# An antibody Fv against a carrier domain-containing protein

The target is a carrier domain-containing protein from the Terrabacteria group, possibly one domain of a longer chain. Residues are numbered sequentially along each chain, VH and VL separately.

Target sequence: MYEEKIKKDLYKILCNVYSSSDKIKNISPDTDFKKEGMDSIMFVELIIEIENHFKIDFPYEKMTLKQAGSIKAICEIISSLKYCKETAND

Starting Fv, the first parent: VH: QVQLQESGPGLVEPSGTLSLTCAVSGGSISSNYDWTWVRQTPGTGLEWIGEIFQFTPPTYNPSLKSRVTISVDKSKNQFSLKLSSVIAADTAAYYCARDDVKYFAIDYWGQGTLVTVSS VL: DIQMTQSPSSLSASVGDRVSITCRASQNIDNDFNWYQQKPGKAPKLLINAFAPSISGVPSRVSGSGSGTDFTLTISSLQSEDFATYYCQQDGAYPLTFGQGTKVEIK

Every structure, contact and outcome below was computed by a structure prediction model, not measured in the lab.

## VH T to V at position 56, VL Y to Q at position 94

T56, in CDR-H2, made only light contact with target K8. Y94, in CDR-L3, lay across target E4, K5 and K8. Replacing both is predicted to be strongly damaging, so the parent stayed as it was. The model could not settle on how this candidate sits, so its new contacts cannot be read. A plausible reason is that glutamine, polar and without a ring, cannot replace the tyrosine's broad contact.

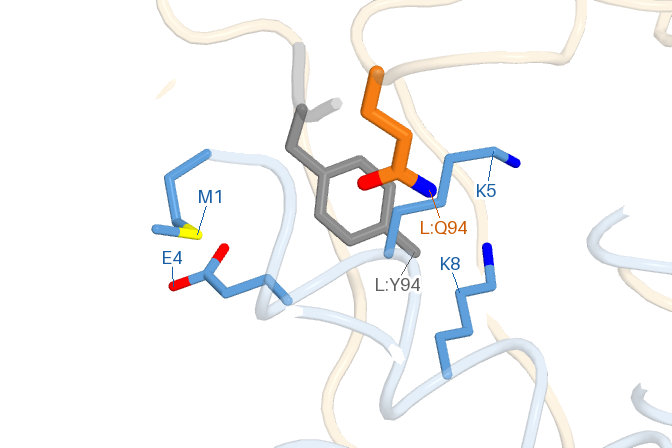
Close-up of VL Y to Q at position 94, with the old side chain gray, the new one orange and target residues M1, E4, K5 and K8 blue. Only one of the repeated predictions is pictured each time, with dashes for its possible hydrogen bonds; the text follows the consensus of the predictions, so the two can differ.

## VH Y to T at position 103, VL G to S at position 92

Y103, in CDR-H3, had no lasting contact with the target, while G92, in CDR-L3, only grazed Y2, K5 and Y83. The pair is predicted to be advantageous, and both substitutions entered the parent. T103 still touched nothing, but S92 rested against Y2 and Y83 and hydrogen-bonded to Y83. Elsewhere, VH E51 gained a salt bridge with K12, while N32 and F55 each lost a contact. Serine probably helps by offering a hydroxyl where glycine has no side chain.

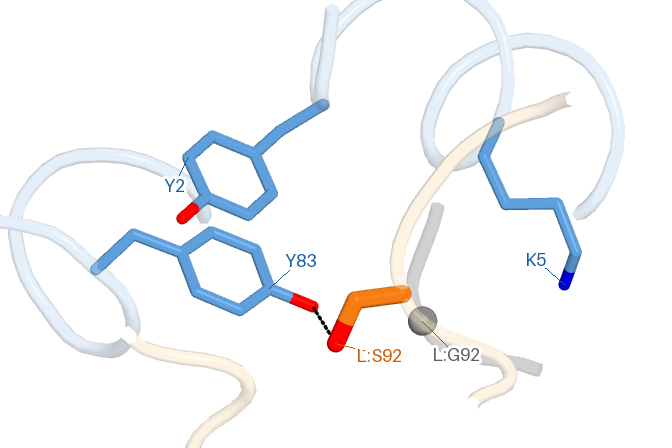
Close-up of VL G to S at position 92, with target residues Y2, K5 and Y83.

## VL D to S at position 30, VL Y to F at position 94

D30, in CDR-L1, touched K82 and Y83 and formed a salt bridge with K82. Y94 still covered E4, K5 and K8. This candidate, too, is predicted to be advantageous, and S30 and F94 were carried forward. S30 kept both neighbors but not the salt bridge, and F94 kept all three of its contacts. The ring evidently matters more in the model than its hydroxyl, though the two substitutions were not separated.

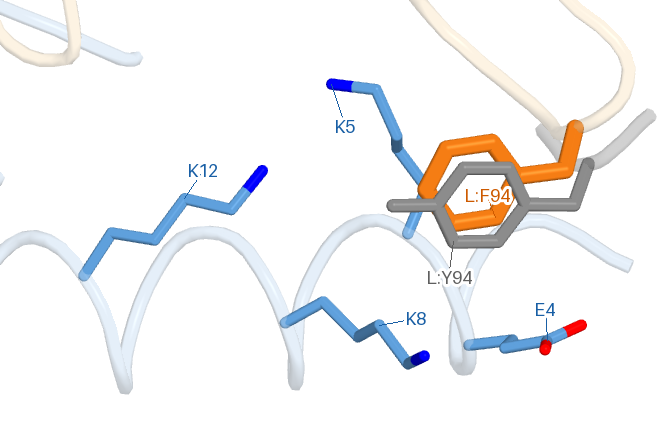
Close-up of VL Y to F at position 94, with target residues E4, K5, K8 and K12.

## VH F to K at position 53, VL Q to L at position 27

In CDR-H2, F53 sat against Y11, K12 and C15; in CDR-L1, Q27 touched M1. Their replacement is predicted to be severely damaging, and the parent was retained. K53 kept only a slight contact with K12, L27 moved to Y2, and the whole binding arrangement shifted. The E51 salt bridge with K12 disappeared as well. Lysine gives up the aromatic ring and brings a positive charge close to another, which likely contributes.

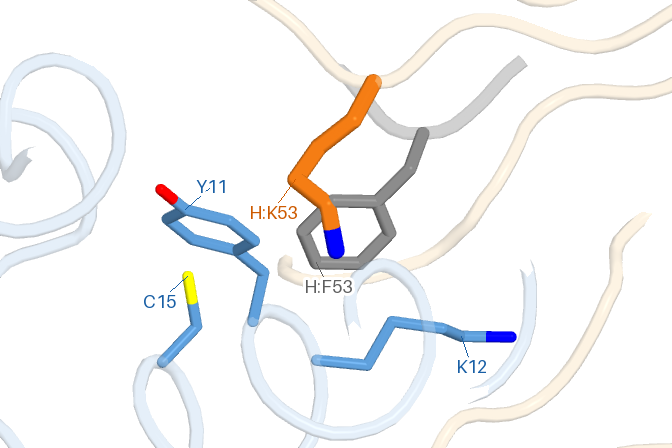
Close-up of VH F to K at position 53, with target residues Y11, K12 and C15.

## VH F to M at position 55, VL S to Y at position 30

F55, in CDR-H2, touched S21, and S30 lay beside K82 and Y83. Against the parent, the combination is predicted to be strongly damaging and was not kept. M55 moved to K25. Y30 hydrogen-bonded to the backbone of K82 but lost Y83, and neighboring D32 and S92 also lost contacts with Y83. The bulk of tyrosine may have crowded this corner, although M55 could share the blame.

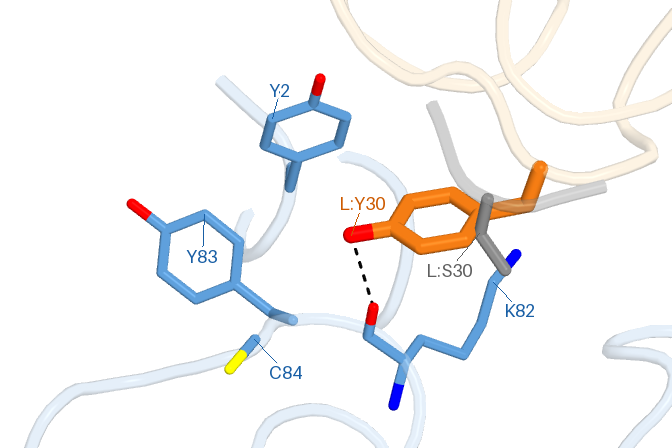
Close-up of VL S to Y at position 30, with target residues Y2, K82, Y83 and C84.

## VL D to W at position 32, VL D to Y at position 91

D32, in CDR-L1, formed a salt bridge with K82 and a hydrogen bond to Y83. D91, in CDR-L3, paired with K5 through a salt bridge and a backbone hydrogen bond. Changing both is predicted to be highly damaging, leaving the parent unchanged. W32 rested against F54 and Y83, and Y91 kept only the backbone bond. The likely cost is two negative charges removed from opposite two target lysines.

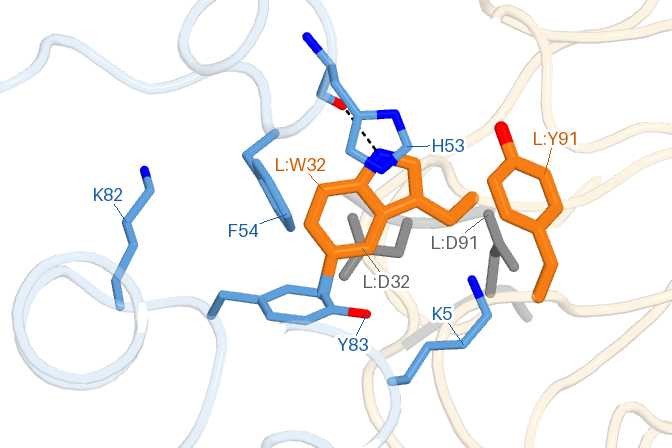
Close-up of VL D to W at position 32 and D to Y at position 91, with target residues K5, H53, F54, K82 and Y83.

## VH D to Y at position 34, VL F to Q at position 94

D34, in CDR-H1, touched K12 and formed a salt bridge with it; F94 covered E4, K5 and K8. The prediction for this candidate is heavily damaging, and the parent held. Y34 reached K8 and K12 without the salt bridge. Q94 kept K5 and gained a backbone-to-backbone hydrogen bond with M1, but lost E4 and K8. F53 also lost Y11 and C15. Loss of the ring at position 94 is a reasonable suspect, but Y34 is not cleared.

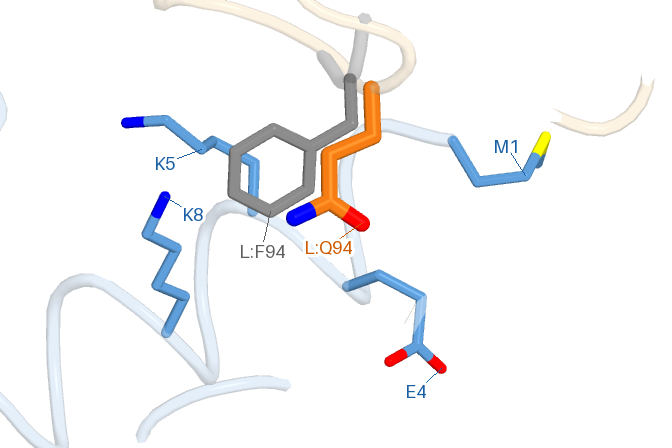
Close-up of VL F to Q at position 94, with target residues M1, E4, K5 and K8.

## VL I to N at position 29, VL S to L at position 92

I29, in CDR-L1, brushed Y83, while S92 touched Y2 and Y83 and hydrogen-bonded to Y83. Together the substitutions are predicted to be damaging, and neither was adopted. N29 had no lasting contact. L92 stayed beside both tyrosines but lost the hydrogen bond, and D32 lost its links to K82 and Y83. Leucine's side chain cannot hydrogen-bond, which may explain part of the decline.

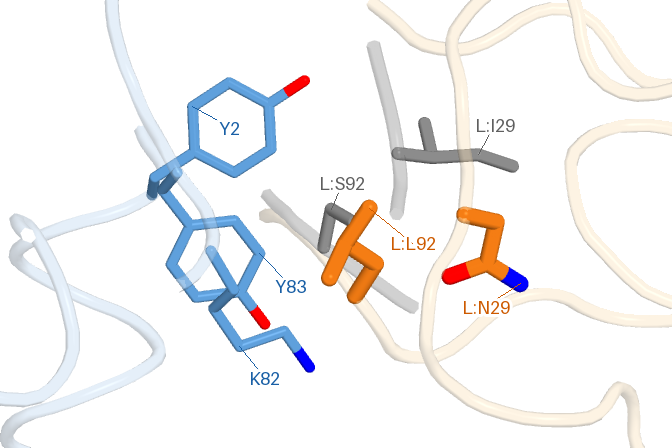
Close-up of VL S to L at position 92 and I to N at position 29, with target residues Y2, K82 and Y83.

## VH F to G at position 55, VL F to A at position 51

F55 touched S21, and F51, in CDR-L2, lay against K55. Removing both rings is predicted to be tolerated, with next to no change, so the parent was kept. G55 touched nothing, whereas A51 stayed against K55 and added a backbone hydrogen bond to it. That retained contact may be why so little was lost.

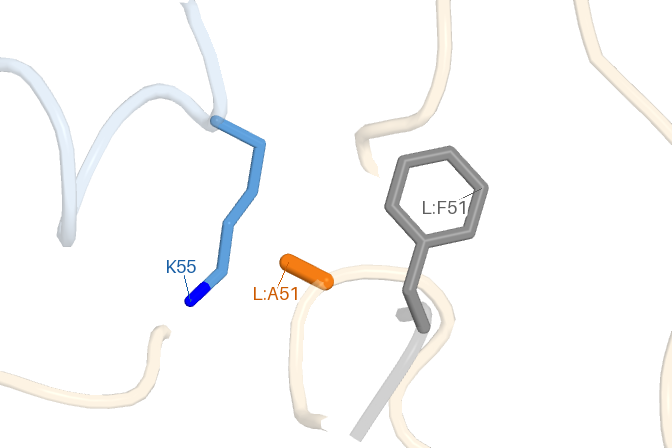
Close-up of VL F to A at position 51, with target residue K55.

## VH D to V at position 34, VH T to P at position 59

D34 held its contact and salt bridge with K12, and T59, in CDR-H2, hydrogen-bonded to K8. This pair is predicted to be advantageous, and V34 and P59 joined the parent. V34 still touched K12, while P59 touched nothing. E51 switched its salt bridge from K12 to K8, F53 gained K8 but lost C15, and N32 gained C15. With polar links lost as well as gained, the contacts do not explain the improvement.

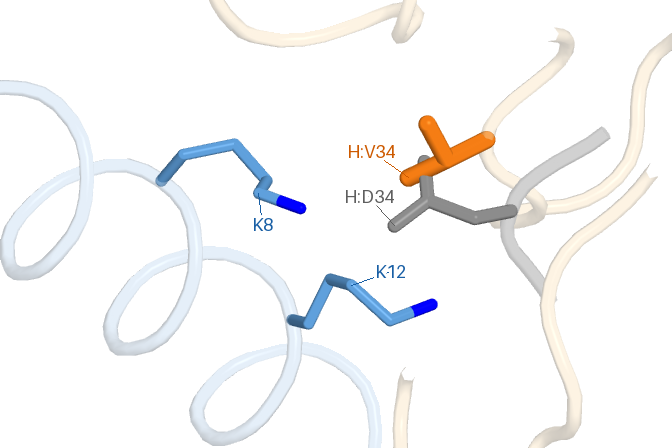
Close-up of VH D to V at position 34, with target residues K8 and K12.

## VL D to N at position 32, VL F to H at position 94

D32 still bridged to K82 and hydrogen-bonded to Y83, and F94 rested on E4 and K5. The double substitution is predicted to be extremely damaging, and the parent survived intact. No dependable arrangement emerged, so there are no new contacts to interpret. Asparagine lacks the charge that paired with K82, and histidine is a more polar ring; either could matter.

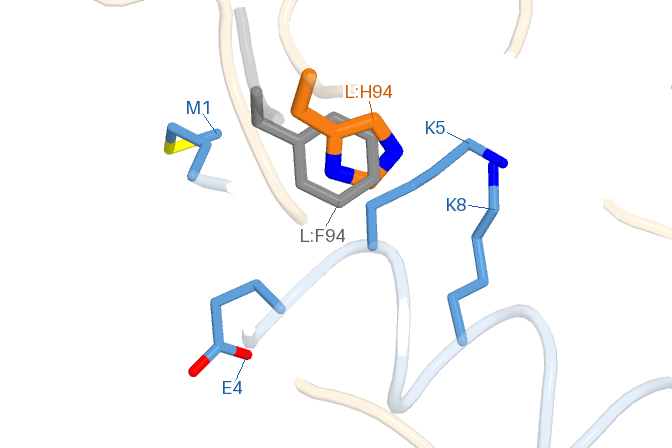
Close-up of VL F to H at position 94, with target residues M1, E4, K5 and K8.

## VL I to F at position 29, VL A to L at position 93

I29 skimmed Y83, and A93, in CDR-L3, sat against M1 and Y2. Enlarging both is predicted to be strongly damaging, and the parent remained. F29 found no lasting contact, L93 kept only Y2, and the arrangement shifted, leaving D32 near the target's D9, a like charge. The added bulk probably did not fit.

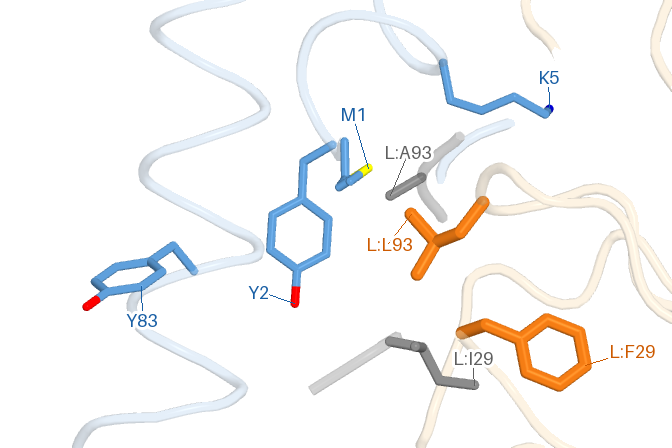
Close-up of VL A to L at position 93 and I to F at position 29, with target residues M1, Y2, K5 and Y83.

## VL S to G at position 30, VL N to F at position 31

S30 lay against K82 and Y83. Its CDR-L1 neighbor N31 touched K55 and hydrogen-bonded to K82. The candidate is predicted to be markedly damaging, and both residues stayed in the parent. G30 touched nothing, and F31 kept K55 but not the hydrogen bond. Weaker hold on K82 is the likeliest cause, with the two changes inseparable.

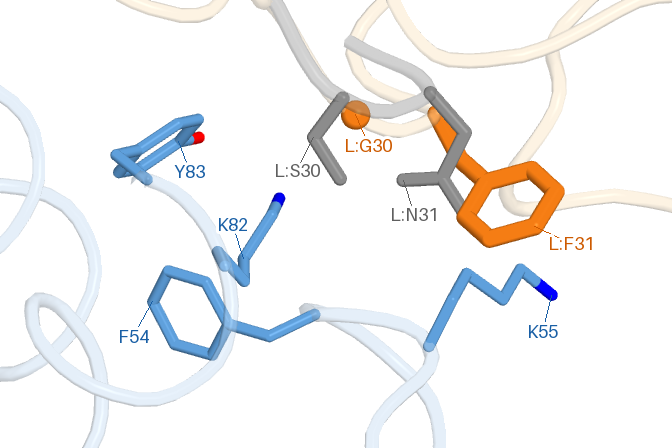
Close-up of VL N to F at position 31 and S to G at position 30, with target residues F54, K55, K82 and Y83.

## VH F to L at position 53, VH T to M at position 56

F53 now touched K8, Y11 and K12, and T56 touched K8 and Y11. Substituting both is predicted to be profoundly damaging, so the parent was unchanged. L53 kept the same three neighbors, while M56 kept only Y11. Leucine is smaller and not aromatic, so its contacts may be poorer even with the same residues.

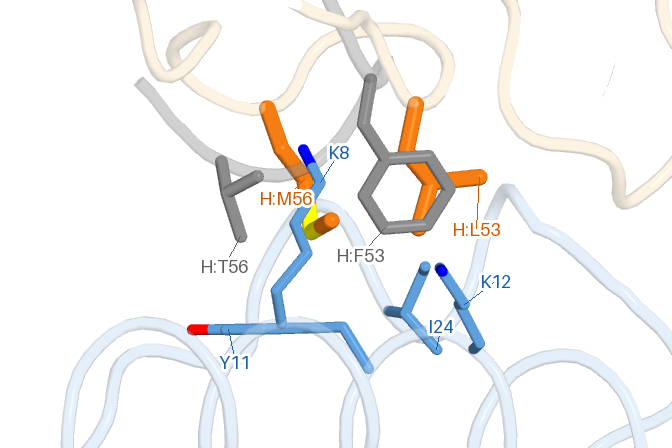
Close-up of VH F to L at position 53 and T to M at position 56, with target residues K8, Y11, K12 and I24.

## VH V to I at position 34, VL F to Y at position 94

V34 touched K12, and F94 touched E4 and K5. Small as these changes look, they are predicted to be severely damaging, and the parent was retained. I34 and Y94 each added K8 to their contacts, but N28 lost a hydrogen bond to the backbone of K82. The new contacts do not account for so large a drop.

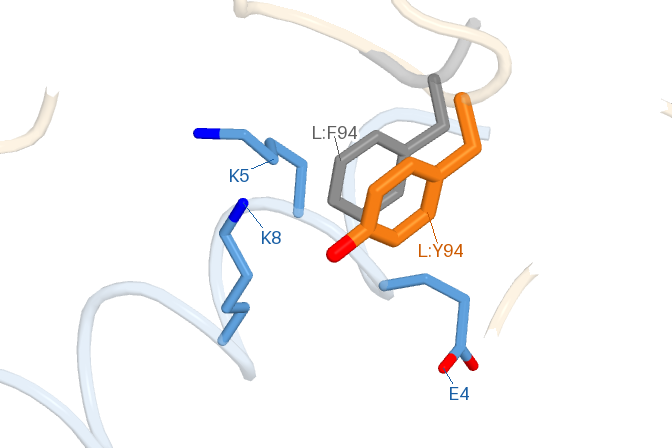
Close-up of VL F to Y at position 94, with target residues E4, K5 and K8.

## VH T to I at position 56, VL I to W at position 29

T56 touched K8 and Y11, and I29 only skimmed Y83. The two replacements are predicted to be damaging, and the parent did not change. I56 added K7 to its neighbors and W29 reached Y2, I6 and K82, yet the arrangement shifted and N28 lost its backbone hydrogen bond to Y2. Tryptophan's bulk may have forced the shift, so more contact was not a gain.

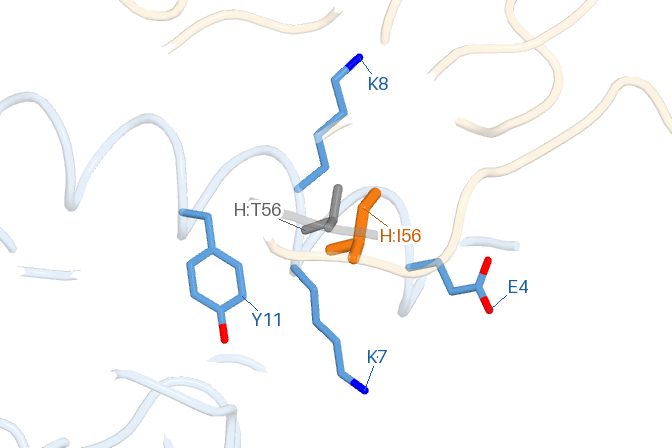
Close-up of VH T to I at position 56, with target residues E4, K7, K8 and Y11.

## VH Q to E at position 54, VH D to A at position 107

Neither Q54, in CDR-H2, nor D107, in CDR-H3, had a lasting contact with the target. Their replacement is predicted to be advantageous, and E54 and A107 were carried forward. E54 came into slight contact with K25, A107 touched nothing, and VL S30 gained a hydrogen bond to K82. A negative charge near K25 may help, though D107 to A could also contribute.

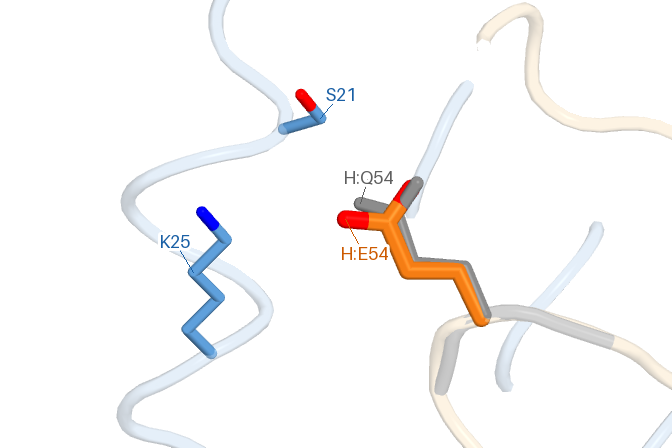
Close-up of VH Q to E at position 54, with target residues S21 and K25.

This last candidate is the best of the run, and is predicted to be far more advantageous than the starting Fv. It carries V34, E54, P59, T103 and A107 in VH, and S30, S92 and F94 in VL.

Final Fv: VH: QVQLQESGPGLVEPSGTLSLTCAVSGGSISSNYVWTWVRQTPGTGLEWIGEIFEFTPPPYNPSLKSRVTISVDKSKNQFSLKLSSVIAADTAAYYCARDDVKTFAIAYWGQGTLVTVSS VL: DIQMTQSPSSLSASVGDRVSITCRASQNISNDFNWYQQKPGKAPKLLINAFAPSISGVPSRVSGSGSGTDFTLTISSLQSEDFATYYCQQDSAFPLTFGQGTKVEIK

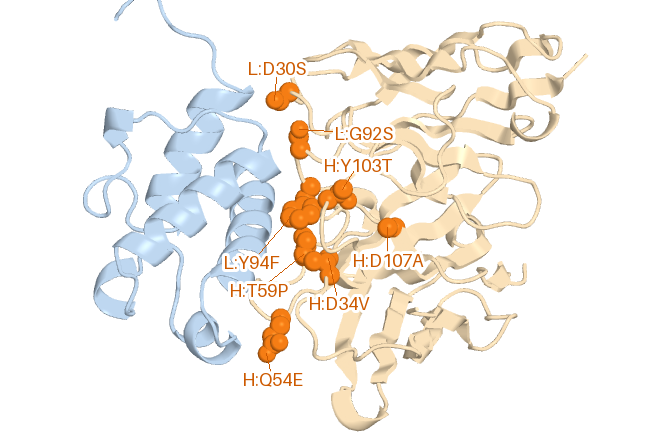
The whole final complex, with the target pale blue, the binder pale orange and the side chains that differ from the start shown as orange spheres.

## What this target wants from a binder

The predictions favor a binder that answers a lysine-rich surface with well-placed acids and aromatic rings. In VL, D32 pairs with K82 and D91 with K5; candidates that replaced them fared far worse, always alongside another change. In VH, E51 pairs with K8 and D99 with K12, though neither was varied. Not every acid is needed, since D30 and D34 were both replaced in advantageous candidates.

Two positions favor phenylalanine. At VL 94, over E4, K5 and K8, glutamine, histidine and a return to tyrosine all appeared in strongly damaging pairs. At VH 53, beside K8, Y11 and K12, lysine and leucine did too. The rings at VH 55 and VL 51 look less critical, because losing both together was tolerated, although methionine at VH 55 appeared in a poor pair.

Around Y2, K82 and Y83, small polar side chains are favored, namely serine at VL 30 and 92, with N31 beside them. Bulk is best avoided at VL 29, 30 and 93, and VH 56 is best left as threonine. At VH 34, valine is favored over aspartate, while tyrosine and isoleucine came in damaging pairs. Because substitutions were always made two at a time, each of these preferences is a lead to test singly, not a settled rule.